Designing a minibinder against the acetylase RimI

The target is the ribosomal protein S18 acetylase RimI from Pseudomonadota.

Target sequence: MLRPARPADAQAVASLLIAARRTWLPYAPSPHSDDAVHGWVQHVLLPDGGVSVWEADGQIVGVLATAQDEAGGWIEQLYLLPGHAGQGIGSQLLAHAHATLPRPVQLYTFQQNDGARRFYERHGYQAVQFRDGSDNEEHCPDVLYRWPG

Starting binder sequence: REEVKEELYRLIREAAAAPNGDSAMELFAEFDRILRENGLEEDPEFQEIREEMVEVIYQYFSKRQ

The two are predicted to dock like this:
């Protein structure tokens, strides 16, 4: 079930992001300690707003973080717990983002993240810029995707 | 009061120049400790200064998937 994130969700959201990145993005390890991620989620990500969670059986199993600026809407985080991928949850989180964000909607993936790239391309996103990763914290090549609406 | 403001802005500048997100979050924790110890957590002016720190911290955590 989809709902807005609450301050009390901070520990679960941070744990999910840590576990999901470790599982899905081993080639792009986070340079941050687990404690730093927990602090960032509690004090920056959740208070900033635009975060939704997917709850199943009392457990947060998916996280969507969005933002917007003058260029349109942004999907900043979209992760599922490893055991919950492939159940349509990602598509429903994405549909929520499209219902709430201004157009166009943009996001970055790592070029090596074949699963995410297939997912977004299947939903009408187009790759518009490839970068070598020298500017990102993971130092891993990325790609900007855009969905015009 | 002015001494506290000067220290908070120093922490913001250090966070902006921090080598990574872990270092920046340590500075943010020190920032919040100073607010708490001086009873300024609900002061509107210091809340505005805190938002400047939050914007600096925001840049350190990846938005890539």
């Amino acid at each position: 079930m989809l709902r807005p994130a609450r301050p009390a969700d901070a520990q679960a959201v941070a744990s999910l992001l840590i576990a999901a990145r470790r599982t899905w993005l081993p080639y792009a390890p986070s340079p941050h300690s687990d404690d730093a991620v927990h602090g960032w989620v509690q004090h920056v990500l959740l208070p900033d707003g635009g975060v939704s969670v997917w709850e199943a059986d009392g457990q947060i199993v998916g996280v969507l973080a969005t933002a917007q600026d003058e260029a349109g809407g942004w999907i900043e985080q979209l992760y599922l717990l490893p055991g919950h991928a492939g159940q349509g949850i990602g598509s429903q989180l994405l549909a929520h983002a499209h219902a709430t964000l201004p157009r166009p909607v943009q996001l970055y993936t790592f070029q090596q993240n074949d699963g995410a790239r297939r997912f977004y391309e299947r939903h009408g996103y187009q790759a518009v810029q490839f970068r070598d990763g020298s500017d990102n914290e993971e130092h891993c090549p990325d790609v900007l995707y855009r969905w015009p609406g | 009061r002015e001494e506290v403001k000067e220290e908070l802005y120093r922490l913001i500048r250090e966070a902006a120049a921090a080598p990574n997100g872990d270092s920046a979050m340590e500075l943010f924790a020190e920032f919040d400790r100073i607010l708490r110890e001086n009873g300024l957590e609900e002061d509107p002016e210091f809340q505005e200064i805190r938002e400047e720190m939050v914007e600096v911290i925001y840049q350190y955590f990846s938005k890539r998937q």

Every structure and every effect on binding described here is a computed estimate from a prediction model, not a measurement.

The first design makes the mutation Y58N in helix 3 of the starting binder, our initial reference. Y58 rests against the target's V44 and E76 and hydrogen bonds to E76. Y58N versus the reference: stronger predicted binding. The asparagine gives up those contacts and hydrogen bonds to the target's W40 instead, while the binder's K63 and R64 form salt bridges with the target's E76 and E138. Removing the ring may let the basic tail settle against these acids. Y58N is carried forward, and as with every improvement, the variant becomes the reference.

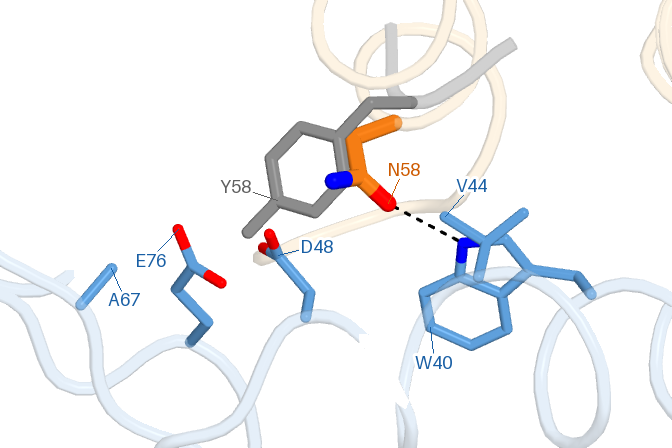
Y58N near the target's W40, V44 and E76, with the old side chain in gray, the new one in orange and target residues in blue. Dashes in these pictures mark polar contacts in a single prediction; the discussion ignores those that don't recur across predictions.

Next comes E2S+Q65R. E2, in helix 1, has no lasting contact with the target. Q65, the binder's C-terminal residue, hydrogen bonds through its backbone to the target's Y108, F110 and N113, and also engages Y120. What E2S+Q65R does, basically, is boost predicted binding. S2 stays out of the interface, while R65 trades the glutamine's partners for backbone pairing with the target's E76. The binder's M25 and D32 pick up the target's H43, and N58 loses its bond to W40. The rearranged tail is a plausible cause, but neither mutation is tested alone. Both are kept.

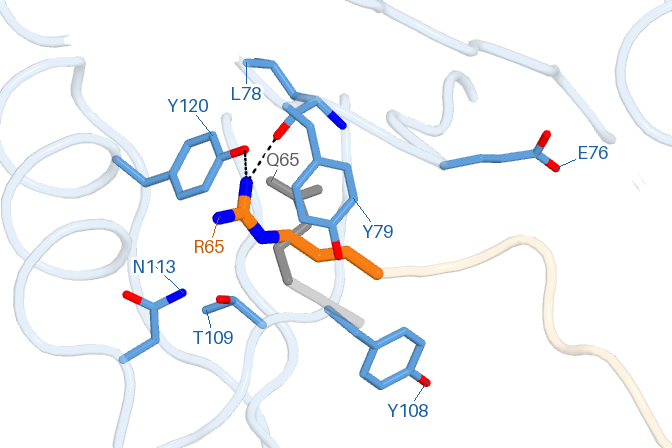
Q65R, with the target's E76, Y108, N113 and Y120.

In A29I+K63R, the old A29 in helix 2 only grazes the target's H43. K63, in the tail, lies against the target's W40, D48 and E76, with a salt bridge to D48 and a backbone hydrogen bond to Q77. Versus the reference, this variant is predicted to be much the stronger binder. I29 now packs against H43. R63 leaves W40 but forms salt bridges with both D48 and E76, as suits a guanidinium group that spreads its charge over a broad edge. The binder's R65 also pairs with the target's E137. Better packing and better charge pairing may both contribute, and both mutations stay.

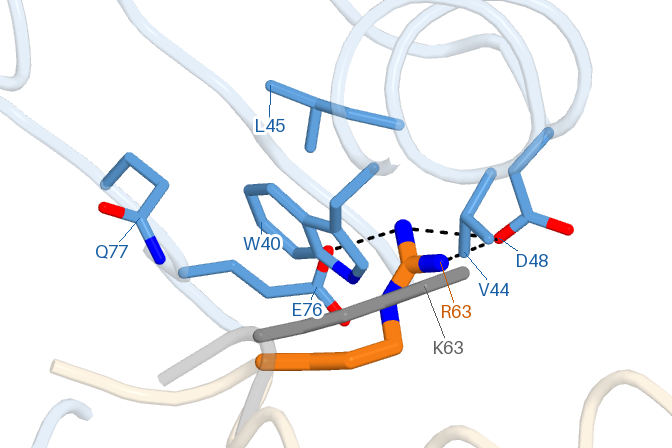
K63R among the target's W40, D48, E76 and Q77.

V54R replaces a helix 3 valine that just brushes the target's V44. Predicted affinity following V54R turns out far lower. R54 reaches the target's D48 and forms a salt bridge, while the binder's R63 stops packing against that residue. Perhaps a long, charged side chain fits poorly beside the nonpolar V44, or brings too much positive charge near R63. A new salt bridge is not automatically a gain, since charged groups must shed water to form it. We keep V54.

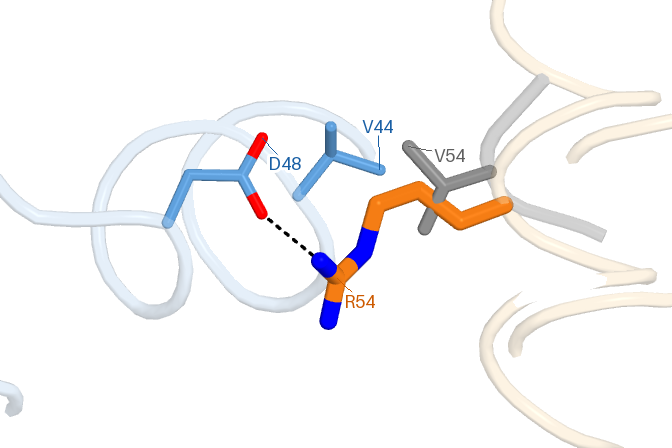
V54R beside the target's V44 and D48.

Now take I29H+R65Y. I29 packs against the target's H43. R65 pairs its backbone with the target's E76, lies against F110 and forms salt bridges with E137 and E138, though it is also near the positive R21. I29H+R65Y versus the reference: much weaker in the prediction. H29 touches H43 and hydrogen bonds to it, but the binder's M25 loses that contact. Y65 fits among the target's Y108, F110 and N136 and hydrogen bonds to R131 and D142, without any salt bridge. The lost charge or the more polar residue at 29 could be responsible, and a richer set of contacts evidently need not compensate. Neither mutation is kept.

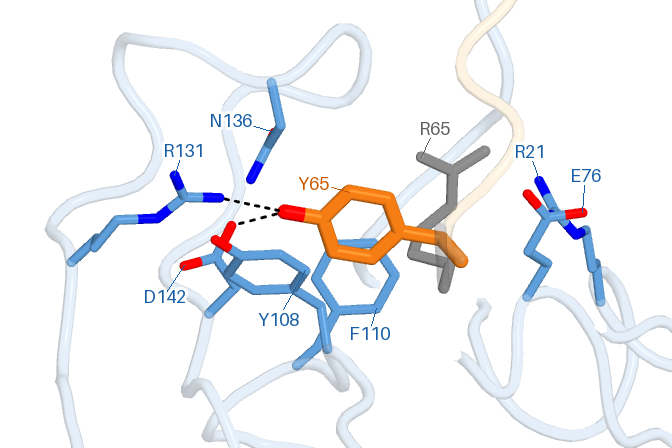
R65Y, with the target's R21, Y108, F110, R131 and D142.

E48A changes a glutamate in the binder's helix 3 that has no persistent partner on the target. What E48A does, basically, is leave predicted binding about as it was. The alanine makes no lasting contact either, and it suits a helix well, so a neutral result is reasonable. The reference keeps E48.

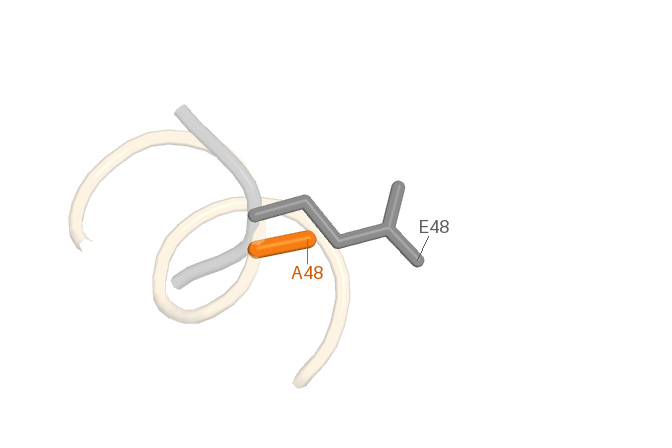
E48A, with no target residue close enough to be drawn.

F28M alters a helix 2 phenylalanine whose ring rests on the target's H43 and V44. Versus the reference, the F28M variant is probably the stronger binder, according to the model. Yet M28 makes only glancing contact with H43, and the other change, the binder's R65 approaching the target's like-charged R131, looks unhelpful. The contacts do not explain the gain. Possibly a flexible, still hydrophobic side chain lets the helix seat more comfortably. F28M is carried forward.

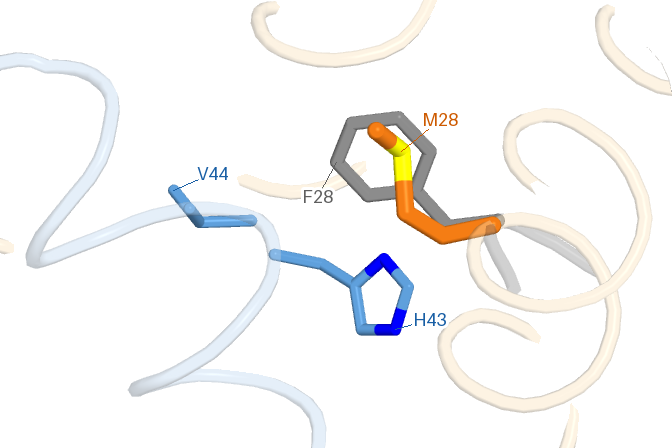
F28M next to the target's H43 and V44.

M28K+S62G changes that methionine, in light contact with the target's H43, and a tail serine whose backbone hydrogen bonds to the target's E137. Predicted affinity following M28K+S62G turns out far lower. The model finds no reliable placement for the binder, so there are no new contacts to read. Lysine brings charge to a hydrophobic position and glycine loosens the backbone, and this design cannot separate those effects. The reference is unchanged.

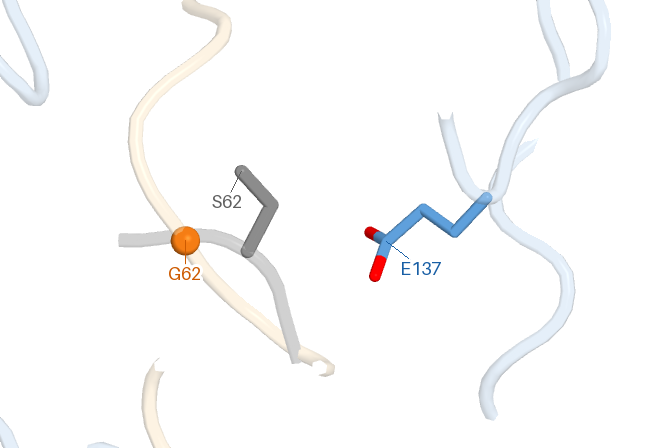
S62G and the target's E137.

Consider M25Y+R63N. M25, in helix 2, nestles among the target's A36, G39, W40 and H43, and R63 holds the salt bridges to the target's D48 and E76. M25Y+R63N versus the reference: much weaker predicted binding. Again the bound arrangement is too uncertain to interpret. A rigid tyrosine may not fit where methionine does, and asparagine has neither the reach nor the charge of arginine. Either could suffice, and both are dropped.

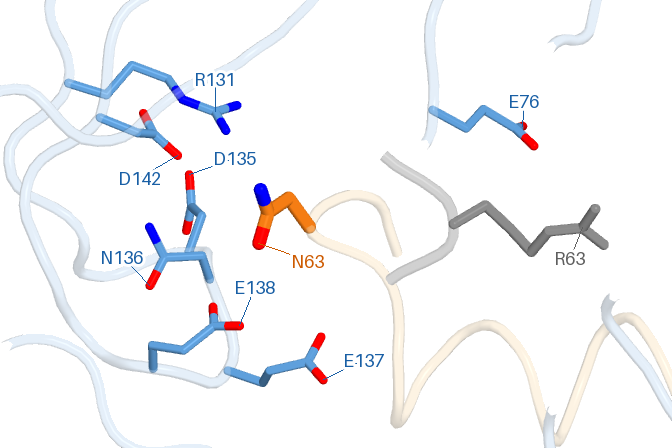
R63N, with the variant overlaid on the earlier design's pose, shown with the target's E76, E137, E138 and D142.

G21L+D22E changes neighbors in helix 2. G21 has only marginal contact with the target's H32. D22 hydrogen bonds to the backbone and side chain of the target's S33 and sits against S33 and A36. What G21L+D22E does, basically, is sharply reduce predicted binding. L21 packs against H32 and A36, but the binder's M25 and F61 both lose A36. E22 still bonds to S33, without the backbone bond or the packing. The added bulk may push the helices apart, or glutamate may be too long for this snug polar site. We retain G21 and D22.

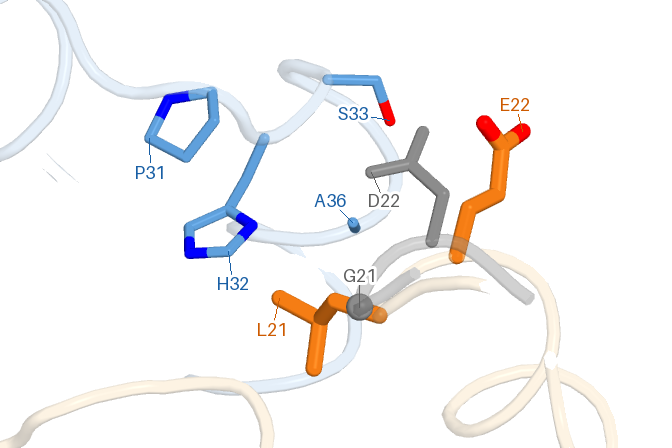
G21L+D22E beside the target's P31, H32, S33 and A36.

E55D+S62G combines a change at helix 3's E55, which has no regular target contact, with one at S62, whose backbone bonds to the target's E137. Versus the reference, this variant is predicted to be about an equally good binder. D55 stays clear of the target, and G62 keeps the E137 bond, which needs no side chain. The binder's R63 stops packing on the target's D48 at no evident cost. Since glycine is tolerated here, M28K becomes the likelier cause of the loss in M28K+S62G. With nothing gained, the reference stands.

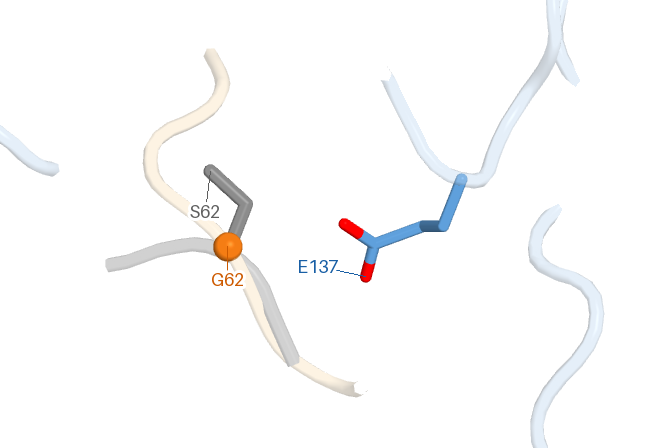
S62G shown against the target's E137.

R50L replaces a helix 3 arginine that hydrogen bonds to the backbone of the target's H43. Predicted affinity following R50L turns out lower. Leucine cannot donate that bond and finds no steady contact in its place. The arginine probably helps tie helix 3 to the target's helix, so R50 stays.

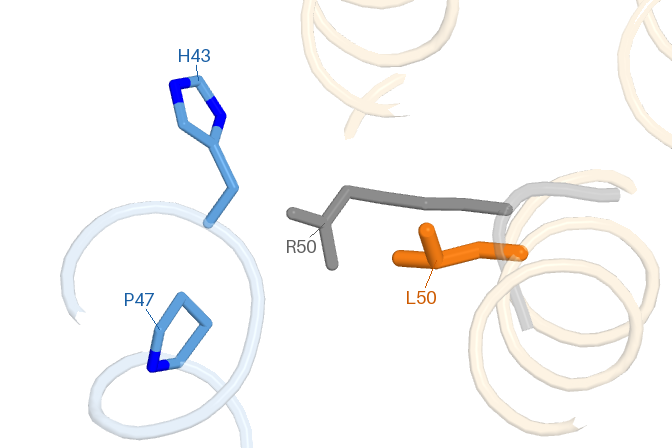
R50L near the target's H43 and P47.

I29Y revisits the isoleucine packed against the target's H43. I29Y versus the reference: weaker, as modelled. Y29 touches both G39 and H43 on the target, but the binder's M25 loses A36 and H43, and D22 no longer packs against S33. The ring seems to gain its contacts at its neighbors' expense. M25 also loses H43 in the design containing I29H, which suggests that a compact aliphatic side chain suits this spot better than a ring. We keep I29.

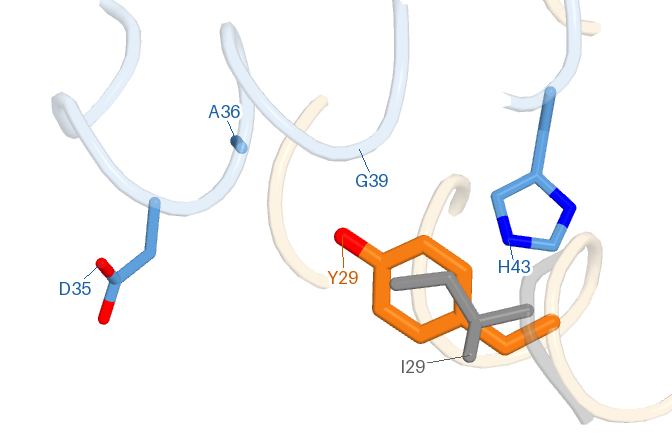
I29Y against the target's A36, G39 and H43.

R50A+V54R changes both the arginine bonded to the target's H43 backbone and the valine at the edge of the target's V44. What R50A+V54R does, basically, is greatly reduce predicted binding. A50 has no stable contact, while R54 lies against V44 and again forms a salt bridge with the target's D48. The result agrees with the single mutations at these positions. R63 keeps its packing this time, so displacing it is unlikely to be the whole trouble with R54. Both mutations are discarded.

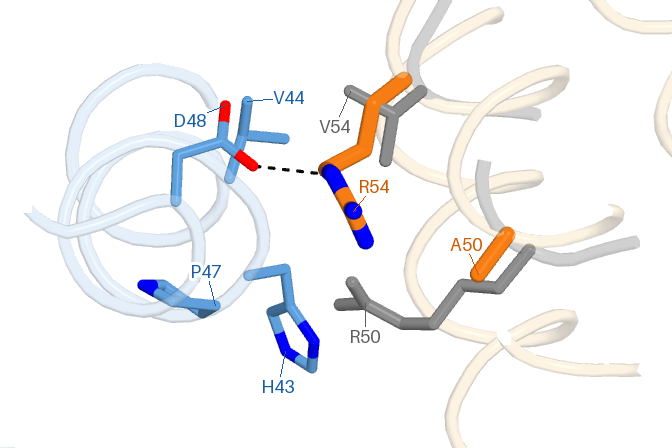
R50A+V54R, with the target's H43, V44, P47 and D48.

D32E lengthens a helix 2 aspartate that touches and hydrogen bonds to the target's H43. Versus the reference, the D32E variant is probably the weaker binder in the model. E32 still touches H43 but loses the hydrogen bond, and the binder's I29 loses its packing there too. As the charge is the same, geometry is the likely cause, with the extra methylene putting the carboxylate out of position. D32 is retained.

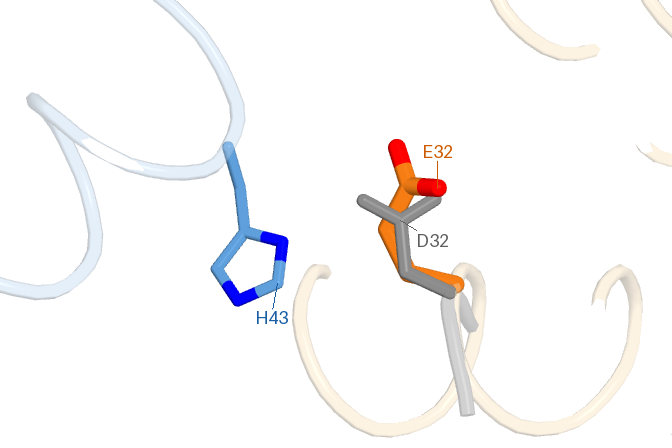
D32E beside the target's H43.

D22T changes the aspartate that bonds to the backbone and side chain of the target's S33 and rests on S33 and A36. Predicted affinity following D22T turns out far lower. T22 keeps the backbone bond and the A36 contact but loses the rest of its hold on S33. Together with the design containing D22E, this suggests that the site wants a carboxylate at just aspartate's reach. D22 stays.

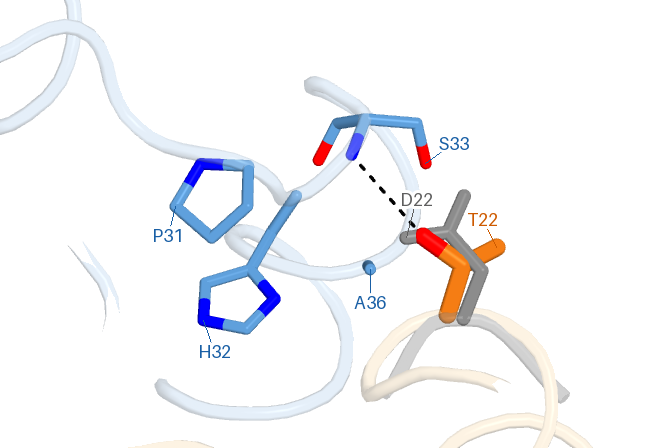
D22T near the target's H32, S33 and A36.

The best design overall is the reference established by F28M. It carries E2S+F28M+A29I+Y58N+K63R+Q65R, has a confidently modelled interface and is predicted to bind far more strongly than the starting binder.

Final binder sequence: RSEVKEELYRLIREAAAAPNGDSAMELMIEFDRILRENGLEEDPEFQEIREEMVEVINQYFSRRR

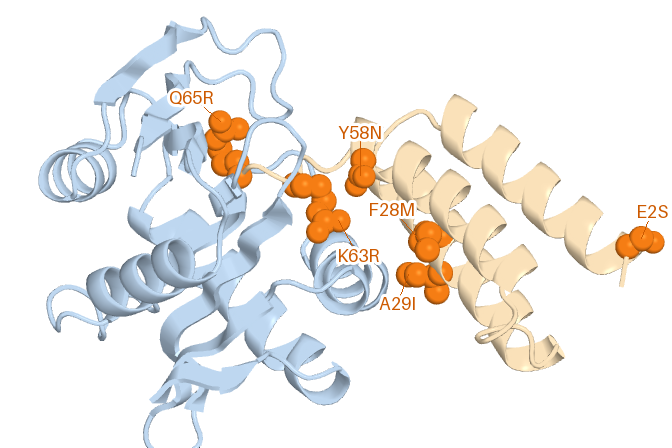
The whole final complex, with the target in pale blue, the binder in pale orange and the side chains that differ from the start as orange spheres.

The predictions favor a binder that grips the target's surface from H32 to V44 with closely fitted side chains. Binder aspartates at 22 and 32 hydrogen bond to the target's S33 and H43, and an arginine at 50 reaches the H43 backbone. The binder's M25, I29 and F61 supply hydrophobic packing across the target's A36, W40 and H43, although F61 is never varied. Methionine is favored over phenylalanine at binder position 28, and asparagine over tyrosine at 58.

The predictions also favor a basic tail facing the target's acids. In the final model the binder's R63 pairs with D48 and E76, R64 with D69, and R65 with D142. The arginines at 63 and 65 are only ever changed alongside other residues, and R64 not at all, so their individual worth is less certain. Binder positions 48, 55 and 62 appear tolerant of the substitutions tried.

The changes to avoid, by these predictions, are arginine at binder position 54, a ring at 29, loss of the arginine at 50, any altered reach at 22 or 32 and, probably, lysine at 28. Here a side chain that fits among its neighbors tends to fare better than one that merely touches more of the target.